Q: The target is a type II peptidyl carrier protein from an unclassified Streptomyces: MIGPLWREEPDMRGASWDARLEAIVRENCPHLDDDVSLTADDLLVDLGLDSLAMAAIVVQTEETFGFVFPDDELTAETFATMGTVWEAVSRLLATAR

The starting nanobody, numbered sequentially rather than by an antibody scheme, is: QVQLVESGGGLVQTGGSLRLSCAASGRTFAVFLIGWFRQAPGKEREFVSSIRWRSGSTFYANSVKGRFTISRDNAKNTVYLQMNSLKAEDTAVYYCAAGGPFSPGYDSESDYDYWGQGTQVTVSS

A model of the two together, with the target as the first chain:
């Protein structure tokens, strides 16, 4: 951690996401080593996540961020990478209550 | 990880009605799609009806539209198939099936990950 003059967080960029989303994904992928960095383009399917793990990620994301994914967001495309998931979460947070 | 138990099958006369139930248990948070399929003797298993768990959107095979109604009881993790105006060709083993969040369709066996053991429906004249 950098000293007390450190900005609380940088501006949101397309390649970055809330740390809570990363924690959710890592919790459901127990074989992902802690020293492996996730990038916005890493395919989540390549992490060995099965249908049950993906369902858990969906539900835990909804509980953590306080919204419900519409059916049209529940697609392999939306959940393809950390980046695409975060883009969907960010969009839904901007419009959901 | 998800178990499905069908019930409500039996013998019924042509023109009669029957209600099937499919109770889901286990890790039910993983259930996003519930469907009914049926298999008559000597035939391929075919799609009957399905419902998306969260939205309640429903789908029907053309052969059952207007006669069958699928519904969900959220509190009981149970899906119902109300079958009215039954015909001899509705005789089959009926299977409940459940799919995960990203099933691309609703009317193919490959859209579903979990299957029940089936319940017999026999329609006699």
């Amino acid at each position: 951690m950098i000293g007390p003059l450190w900005r609380e967080e940088p501006d949101m960029r397309g390649a970055s996401w809330d740390a809570r989303l990363e924690a959710i994904v890592r919790e459901n992928c127990p074989h992902l080593d802690d020293d492996v960095s996730l990038t916005a383009d890493d395919l989540l399917v390549d992490l060995g996540l099965d249908s049950l793990a993906m369902a858990a990620i969906v539900v835990q994301t909804e509980e953590t961020f306080g919204f419900v994914f519409p059916d049209d967001e529940l697609t392999a495309e939306t959940f393809a990478t950390m980046g695409t998931v975060w883009e969907a979460v960010s969009r839904l947070l901007a419009t959901a209550r | 990880q998800v178990q499905l138990v069908e019930s409500g099958g039996g013998l019924v006369q042509t023109g009669g009605s029957l209600r099937l139930s499919c109770a889901a248990s286990g890790r039910t948070f993983a259930v996003f799609l519930i469907g009914w399929f049926r298999q008559a003797p000597g035939k391929e298993r075919e799609f009957v009806s399905s419902i998306r768990w969260r939205s309640g959107s429903t789908f029907y095979a053309n052969s059952v539209k207007g006669r069958f109604t699928i519904s969900r009881d959220n509190a009981k993790n149970t899906v119902y198939l109300q079958m009215n105006s039954l015909k001899a060709e509705d005789t089959a083993v009926y299977y409940c099936a459940a799919g995960g969040p990203f099933s691309p369709g609703y009317d193919s066996e490959s859209d579903y990950d979990y299957w029940g053991q089936g319940t017999q429906v026999t329609v006699s004249s």

A: All structures and binding changes here come from computer predictions, not laboratory measurements.

Q: The first trial puts tyrosine in place of the binder's Thr28, in CDR1, and leucine in place of Phe102, in CDR3. Thr28 has no steady contact, while Phe102 touches the target's Met54, Val58, Leu74, Thr75, Ala76 and Phe79. What happens?

A: The design is predicted to bind more tightly and becomes the template. The pose shifts: Tyr28 lies against the target's helical Ala55, Ala56 and Val59 and hydrogen-bonds to Gln60, while Leu102 keeps Met54, Leu74, Thr75 and Phe79. Tyrosine's added reach plausibly helps, though neither swap is isolated.

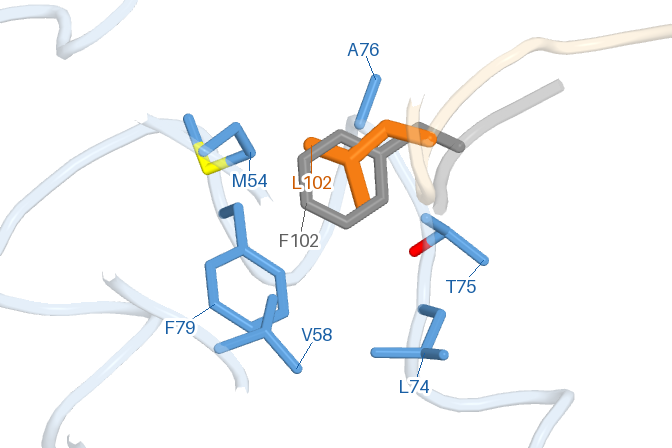
Leucine (orange) in place of Phe102 (gray), with target residues including Met54 and Phe79 in blue. Here and below, any dashes link polar atoms that lie close in one sampled model; a bond that most other predictions lack is treated as absent in the text.

Q: What about histidine in place of that Tyr28, serine in place of Leu102, and serine in place of Gly100, a CDR3 residue grazing the target's Ser51?

A: Predicted affinity is much lower. His28 keeps the packing without the hydrogen bond, and Ser102 loses the target's Leu74 and Phe79. Ser100 meets Ser51, apparently too little compensation.

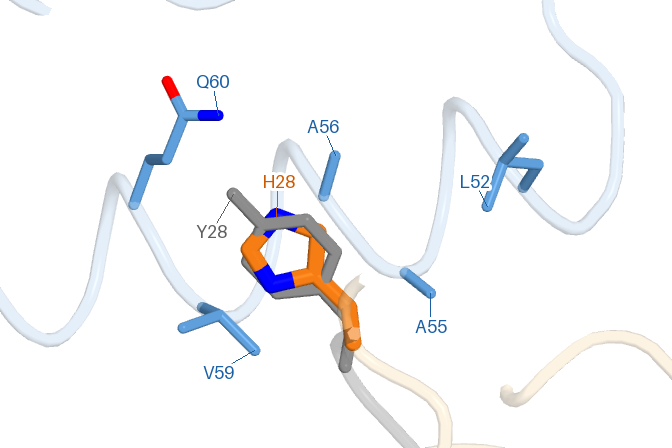
Histidine in place of Tyr28, near the target's Val59 and Gln60.

Q: Next come tyrosine in place of Phe32, phenylalanine in place of Ser55, and aspartate in place of Tyr114. In CDR1, Phe32 touches the target's Leu52 and Ala55; in CDR2, Ser55 grazes Asp71; in CDR3, Tyr114 contacts Ser51 and Leu52's backbone.

A: Binding is far less likely, by the model. No reliable pose emerges, so contacts cannot explain why.

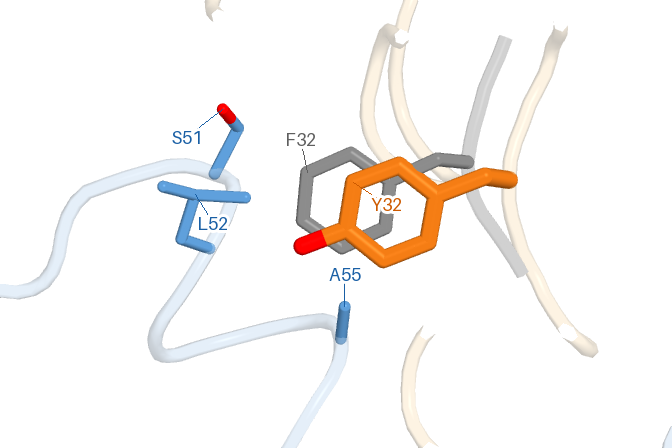
Tyrosine in place of Phe32, near the target's Leu52 and Ala55.

Q: Suppose serine in place of Gly100 comes with glycine in place of Leu102 and histidine in place of Tyr114, the positions facing the target's Ser51, Met54 and Leu52?

A: That is expected to hurt badly. Ser100 and His114 both reach Ser51, but Gly102 only skims the hydrophobic patch around Met54, probably leaving it poorly covered.

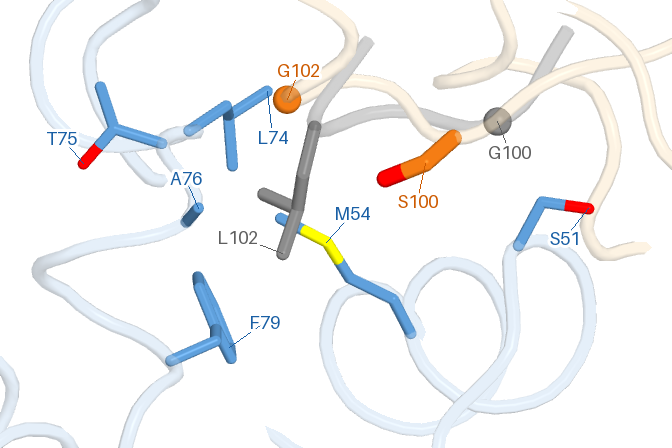
Glycine in place of Leu102 and serine in place of Gly100, near the target's Met54 and Ser51.

Q: Within CDR3, take phenylalanine in place of Pro101, which touches the target's Met54, Ala55 and Val58, and valine in place of Pro104, which has no steady contact.

A: The pair is predicted to bind much more weakly. Phe101 adds the target's Leu74 and Phe79, but Leu102 loses both, and Val104 makes no lasting contact. Removing two rigid prolines may unsettle the loop.

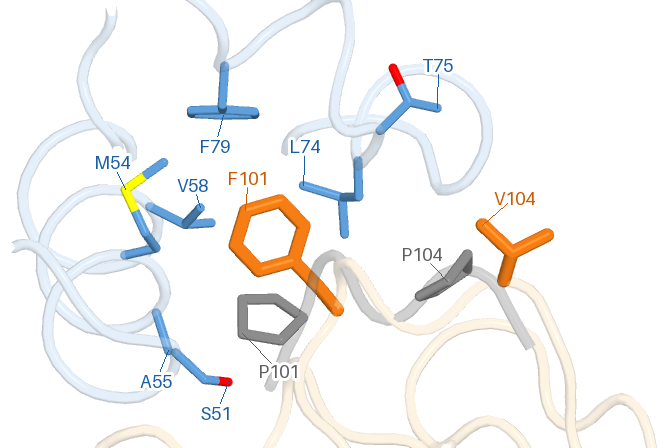
Phenylalanine in place of Pro101 and valine in place of Pro104, with the target's Met54 and Phe79.

Q: Another trial has phenylalanine in place of Pro101, lysine in place of CDR1's Leu33, and glycine in place of Ser55. Pro101 rests on the Met54 patch, Leu33 lacks steady contacts, and Ser55 brushes the target's Asp71.

A: Predicted affinity is higher, and all three swaps enter the template. Phe101 covers the target's Met54, Val58, Leu74, Thr75 and Phe79, and the binder's Arg27 forms a salt bridge with Glu63. Lys33 and Gly55 make no steady contacts. The ring suits this oily patch, but it also appears in the previous trial, so the accompanying swaps evidently matter.

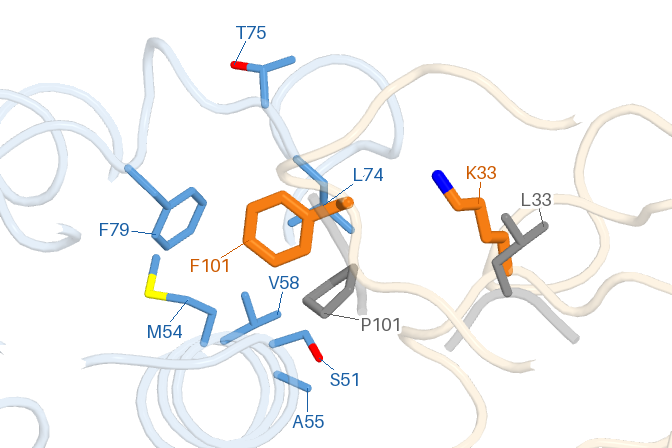
Phenylalanine in place of Pro101 and lysine in place of Leu33, with the target's Val58 and Phe79.

Q: How about tryptophan in place of that Phe101, threonine in place of Tyr28, and phenylalanine in place of Leu102? Tyr28 still reaches the target's Gln60, while Leu102 now touches Met54 and Ala76.

A: This version is predicted to bind more weakly. Trp101 keeps the same partners, but Phe102 touches only Met54, and Thr28 gives up Val59 and Gln60 while gaining Leu52. The shorter reach at 28 may be the cost.

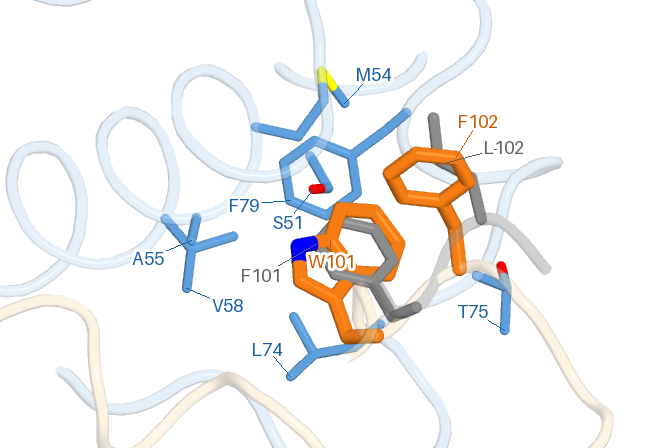
Tryptophan in place of Phe101 and phenylalanine in place of Leu102, near the target's Met54.

Q: And threonine in place of Tyr28, proline in place of Phe101, and phenylalanine in place of Leu102, restoring the starting residues opposite the target's Ala55 helix and Met54 patch?

A: Predicted affinity is far lower. Phe102 spreads across the patch, but Pro101 touches only Ala55, and Thr28 misses Val59 and Gln60. A ring at 102 seemingly cannot offset those losses.

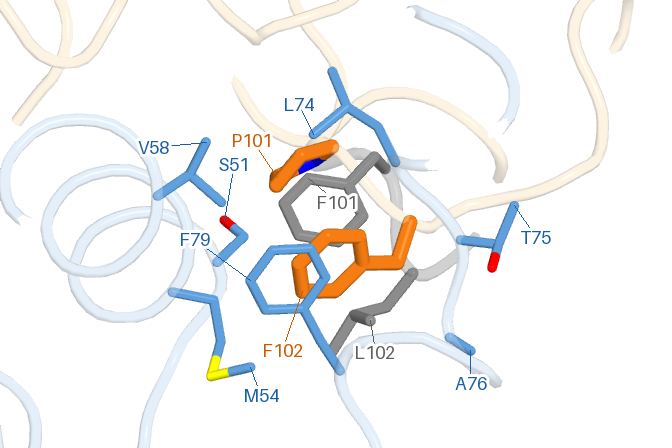
Phenylalanine in place of Leu102 and proline in place of Phe101, near the target's Met54 and Phe79.

Q: What of asparagine in place of CDR1's Arg27, which pairs with the target's Glu63, and serine in place of Leu102, which touches Met54 and Ala76?

A: Together they are expected to hurt greatly. Asn27 merely brushes the target's Leu52, Ser102 hardly reaches Ala76, and Tyr28's hydrogen bond disappears. Losing both charge pairing and hydrophobic cover probably explains it.

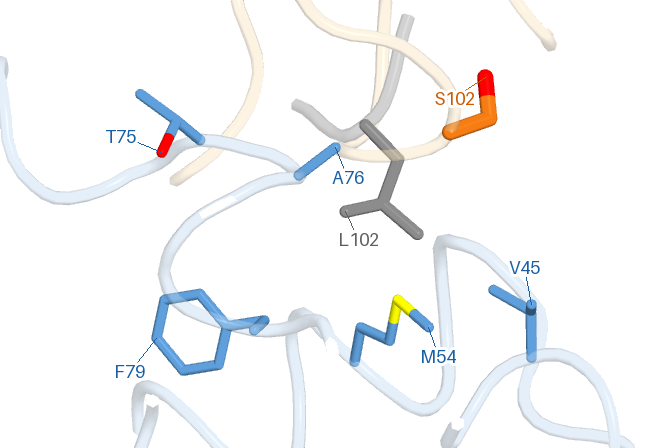
Serine in place of Leu102, near the target's Met54 and Ala76.

Q: Consider glutamine in place of Phe32, now touching the target's Ser51, Leu52 and Ala55, and asparagine in place of CDR2's Arg54, which binds Glu62 and Phe69's backbone.

A: By the model, this design is much less likely to bind. It finds no dependable pose, perhaps because it sheds an aromatic contact and a salt bridge together.

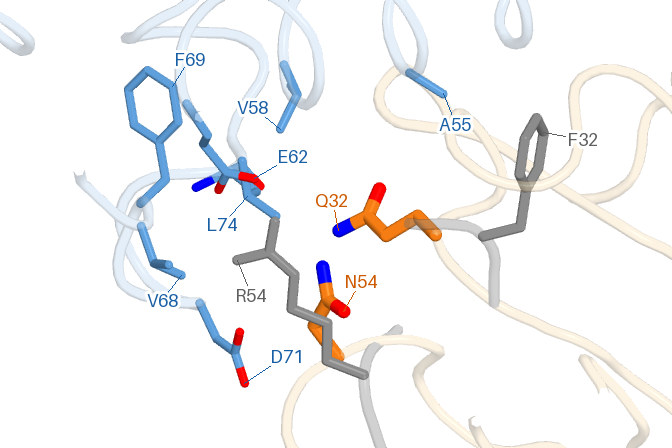
Asparagine in place of Arg54 and glutamine in place of Phe32, overlaid on the template's pose near the target's Glu62 and Ala55.

Q: What if threonine in place of Tyr28, beside the target's Val59 and Gln60, joins leucine in place of Phe101, on the Met54 patch?

A: Predicted affinity is lower. Thr28 again loses Val59 and Gln60, and Leu101 retains only the target's Phe79. Leucine is hydrophobic but may be too small here.

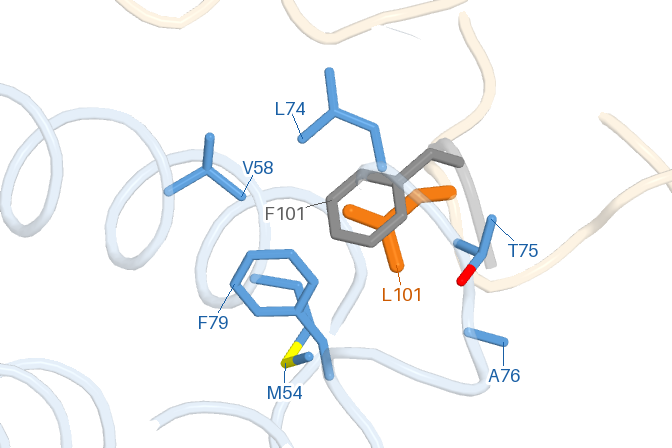
Leucine in place of Phe101, near the target's Leu74 and Phe79.

Q: Now take asparagine in place of Phe101 and glycine in place of Leu102, both on that patch, with phenylalanine in place of CDR3's Asp113, which hydrogen-bonds to the target's Ser51.

A: The model makes binding far less likely and gives no trustworthy pose. Stripping CDR3 of its main hydrophobic contacts is a plausible cause.

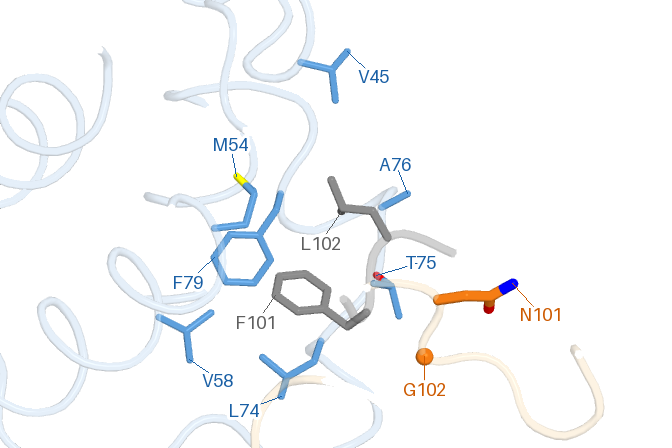
Asparagine in place of Phe101 and glycine in place of Leu102, overlaid on the template's pose near the target's Met54.

Q: How do glycine in place of Tyr28, glutamate in place of Gly100, and tyrosine in place of Phe101 fare? The old residues meet the target's Gln60, Ser51 and Met54, respectively.

A: They are expected to hurt severely. Without a convincing pose, the effect of tyrosine's extra hydroxyl cannot be separated from the other swaps.

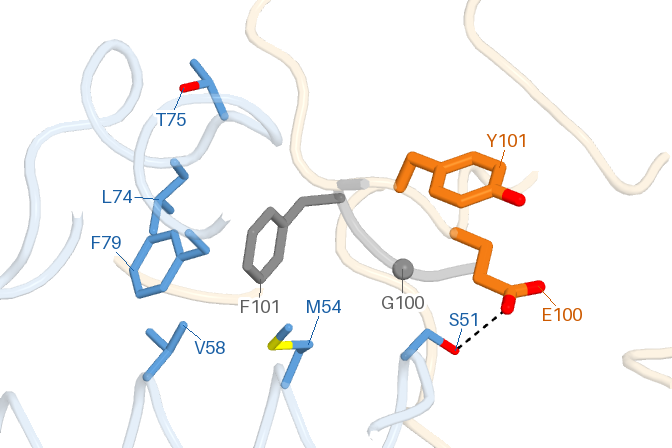
Tyrosine in place of Phe101 and glutamate in place of Gly100, near the target's Met54 and Ser51.

Q: Neither Gly55 nor Pro104 steadily touches the target. What about serine in place of each?

A: The design is predicted to bind far more weakly. Ser55 hydrogen-bonds to the target's Asp71, but the binder's Trp53 loses Asp71 and Leu74, and Arg27 loses its salt bridge. Ser104 makes no steady contact, so loop shape may be involved.

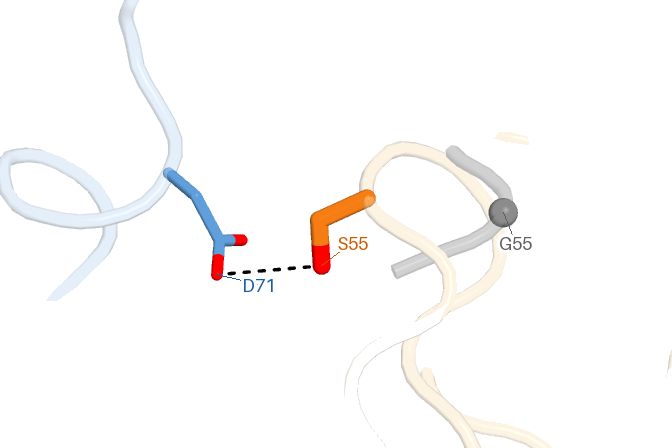
Serine in place of Gly55, beside the target's Asp71.

Q: Take phenylalanine in place of Tyr28, threonine in place of CDR1's Val31, and phenylalanine in place of Leu102. Their target partners include Gln60, Val58 and Met54, respectively.

A: Predicted affinity is considerably lower. Phe28 lacks the hydroxyl that bonds to Gln60, and the more polar Thr31 loses Val58. These losses apparently outweigh Phe102's new contacts with the target's Val45 and Phe79.

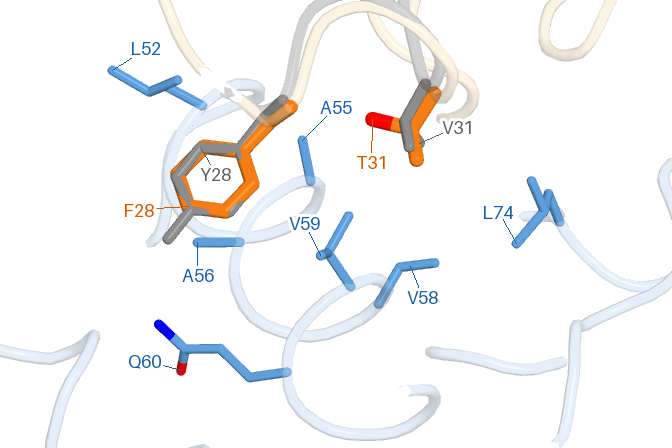
Phenylalanine in place of Tyr28 and threonine in place of Val31, near the target's Gln60 and Val58.

Q: And arginine in place of Phe32, with phenylalanine in place of Asp113? Both old residues contact the target's Ser51, and Phe32 also touches Leu52 and Ala55.

A: Binding is much less likely, by the model, and the pose is uncertain. A charge may suit those nonpolar neighbors poorly, and phenylalanine cannot supply aspartate's hydrogen bond.

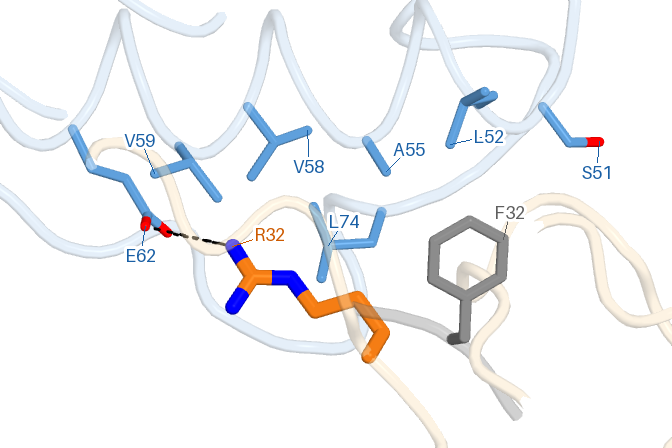
Arginine in place of Phe32, near the target's Leu52 and Ala55.

Q: What about isoleucine in place of Tyr28, tyrosine in place of Gly100, and glutamate in place of Phe101, opposite the target's Gln60, Ser51 and Met54?

A: These are expected to hurt sharply. No credible pose appears; a charge facing the hydrophobic patch is one possible reason.

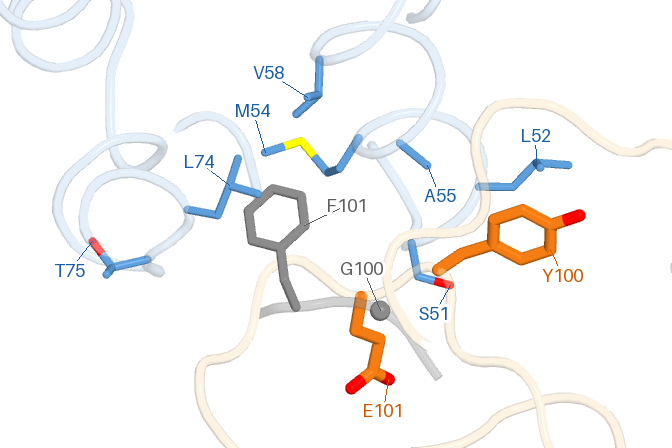
Glutamate in place of Phe101 and tyrosine in place of Gly100, near the target's Met54 and Ser51.

Q: Consider phenylalanine in place of Tyr28, methionine in place of CDR2's Trp53, and serine in place of Leu102. Tyr28 bonds to the target's Gln60, Trp53 touches Asp71 and Leu74, and Leu102 touches Met54 and Ala76.

A: This is predicted to bind much more weakly. Phe28 packs without the hydrogen bond, and neither Met53 nor Ser102 holds a contact. New backbone hydrogen bonds elsewhere seem not to replace the lost packing.

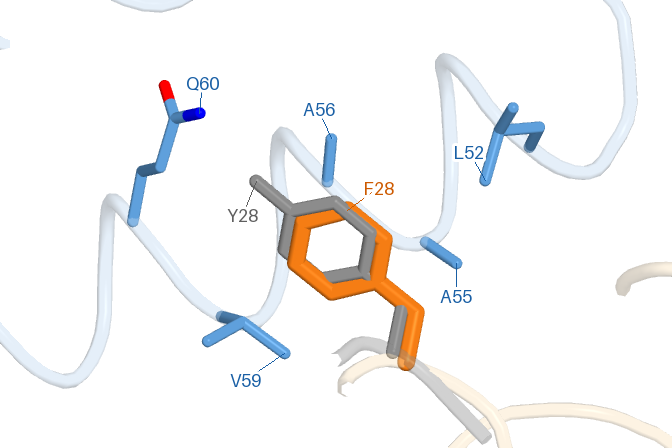
Phenylalanine in place of Tyr28, near the target's Val59 and Gln60.

Q: Which design is best overall?

A: The template from the sixth trial, which keeps Tyr28 and Leu102 and adds Lys33, Gly55 and Phe101. It has a confident modelled interface and is predicted to bind far more tightly than the start: QVQLVESGGGLVQTGGSLRLSCAASGRYFAVFKIGWFRQAPGKEREFVSSIRWRGGSTFYANSVKGRFTISRDNAKNTVYLQMNSLKAEDTAVYYCAAGGFLSPGYDSESDYDYWGQGTQVTVSS

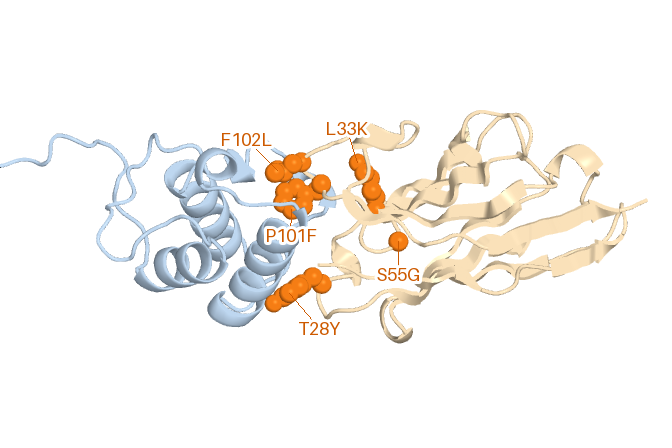
The final complex, with the target pale blue, the binder pale orange and changed side chains as orange spheres.

Q: What does this target want from a binder?

A: The predictions favor hydrophobic cover with polar contacts around it. The binder's Phe101 and Leu102 cover the patch around the target's Met54. Tyr28, Val31 and Phe32 line the Ala55 helix, with tyrosine's hydroxyl reaching Gln60, and Trp53 rests on Asp71 and Leu74. The binder's Arg27 and Arg54 pair with Glu63 and Glu62, while Asp113 hydrogen-bonds to Ser51.

The predictions disfavor small or polar residues at binder positions 101 and 102, and replacing Tyr28, Phe32, Gly100 or Pro104. Every trial combines swaps, so these preferences remain inferences.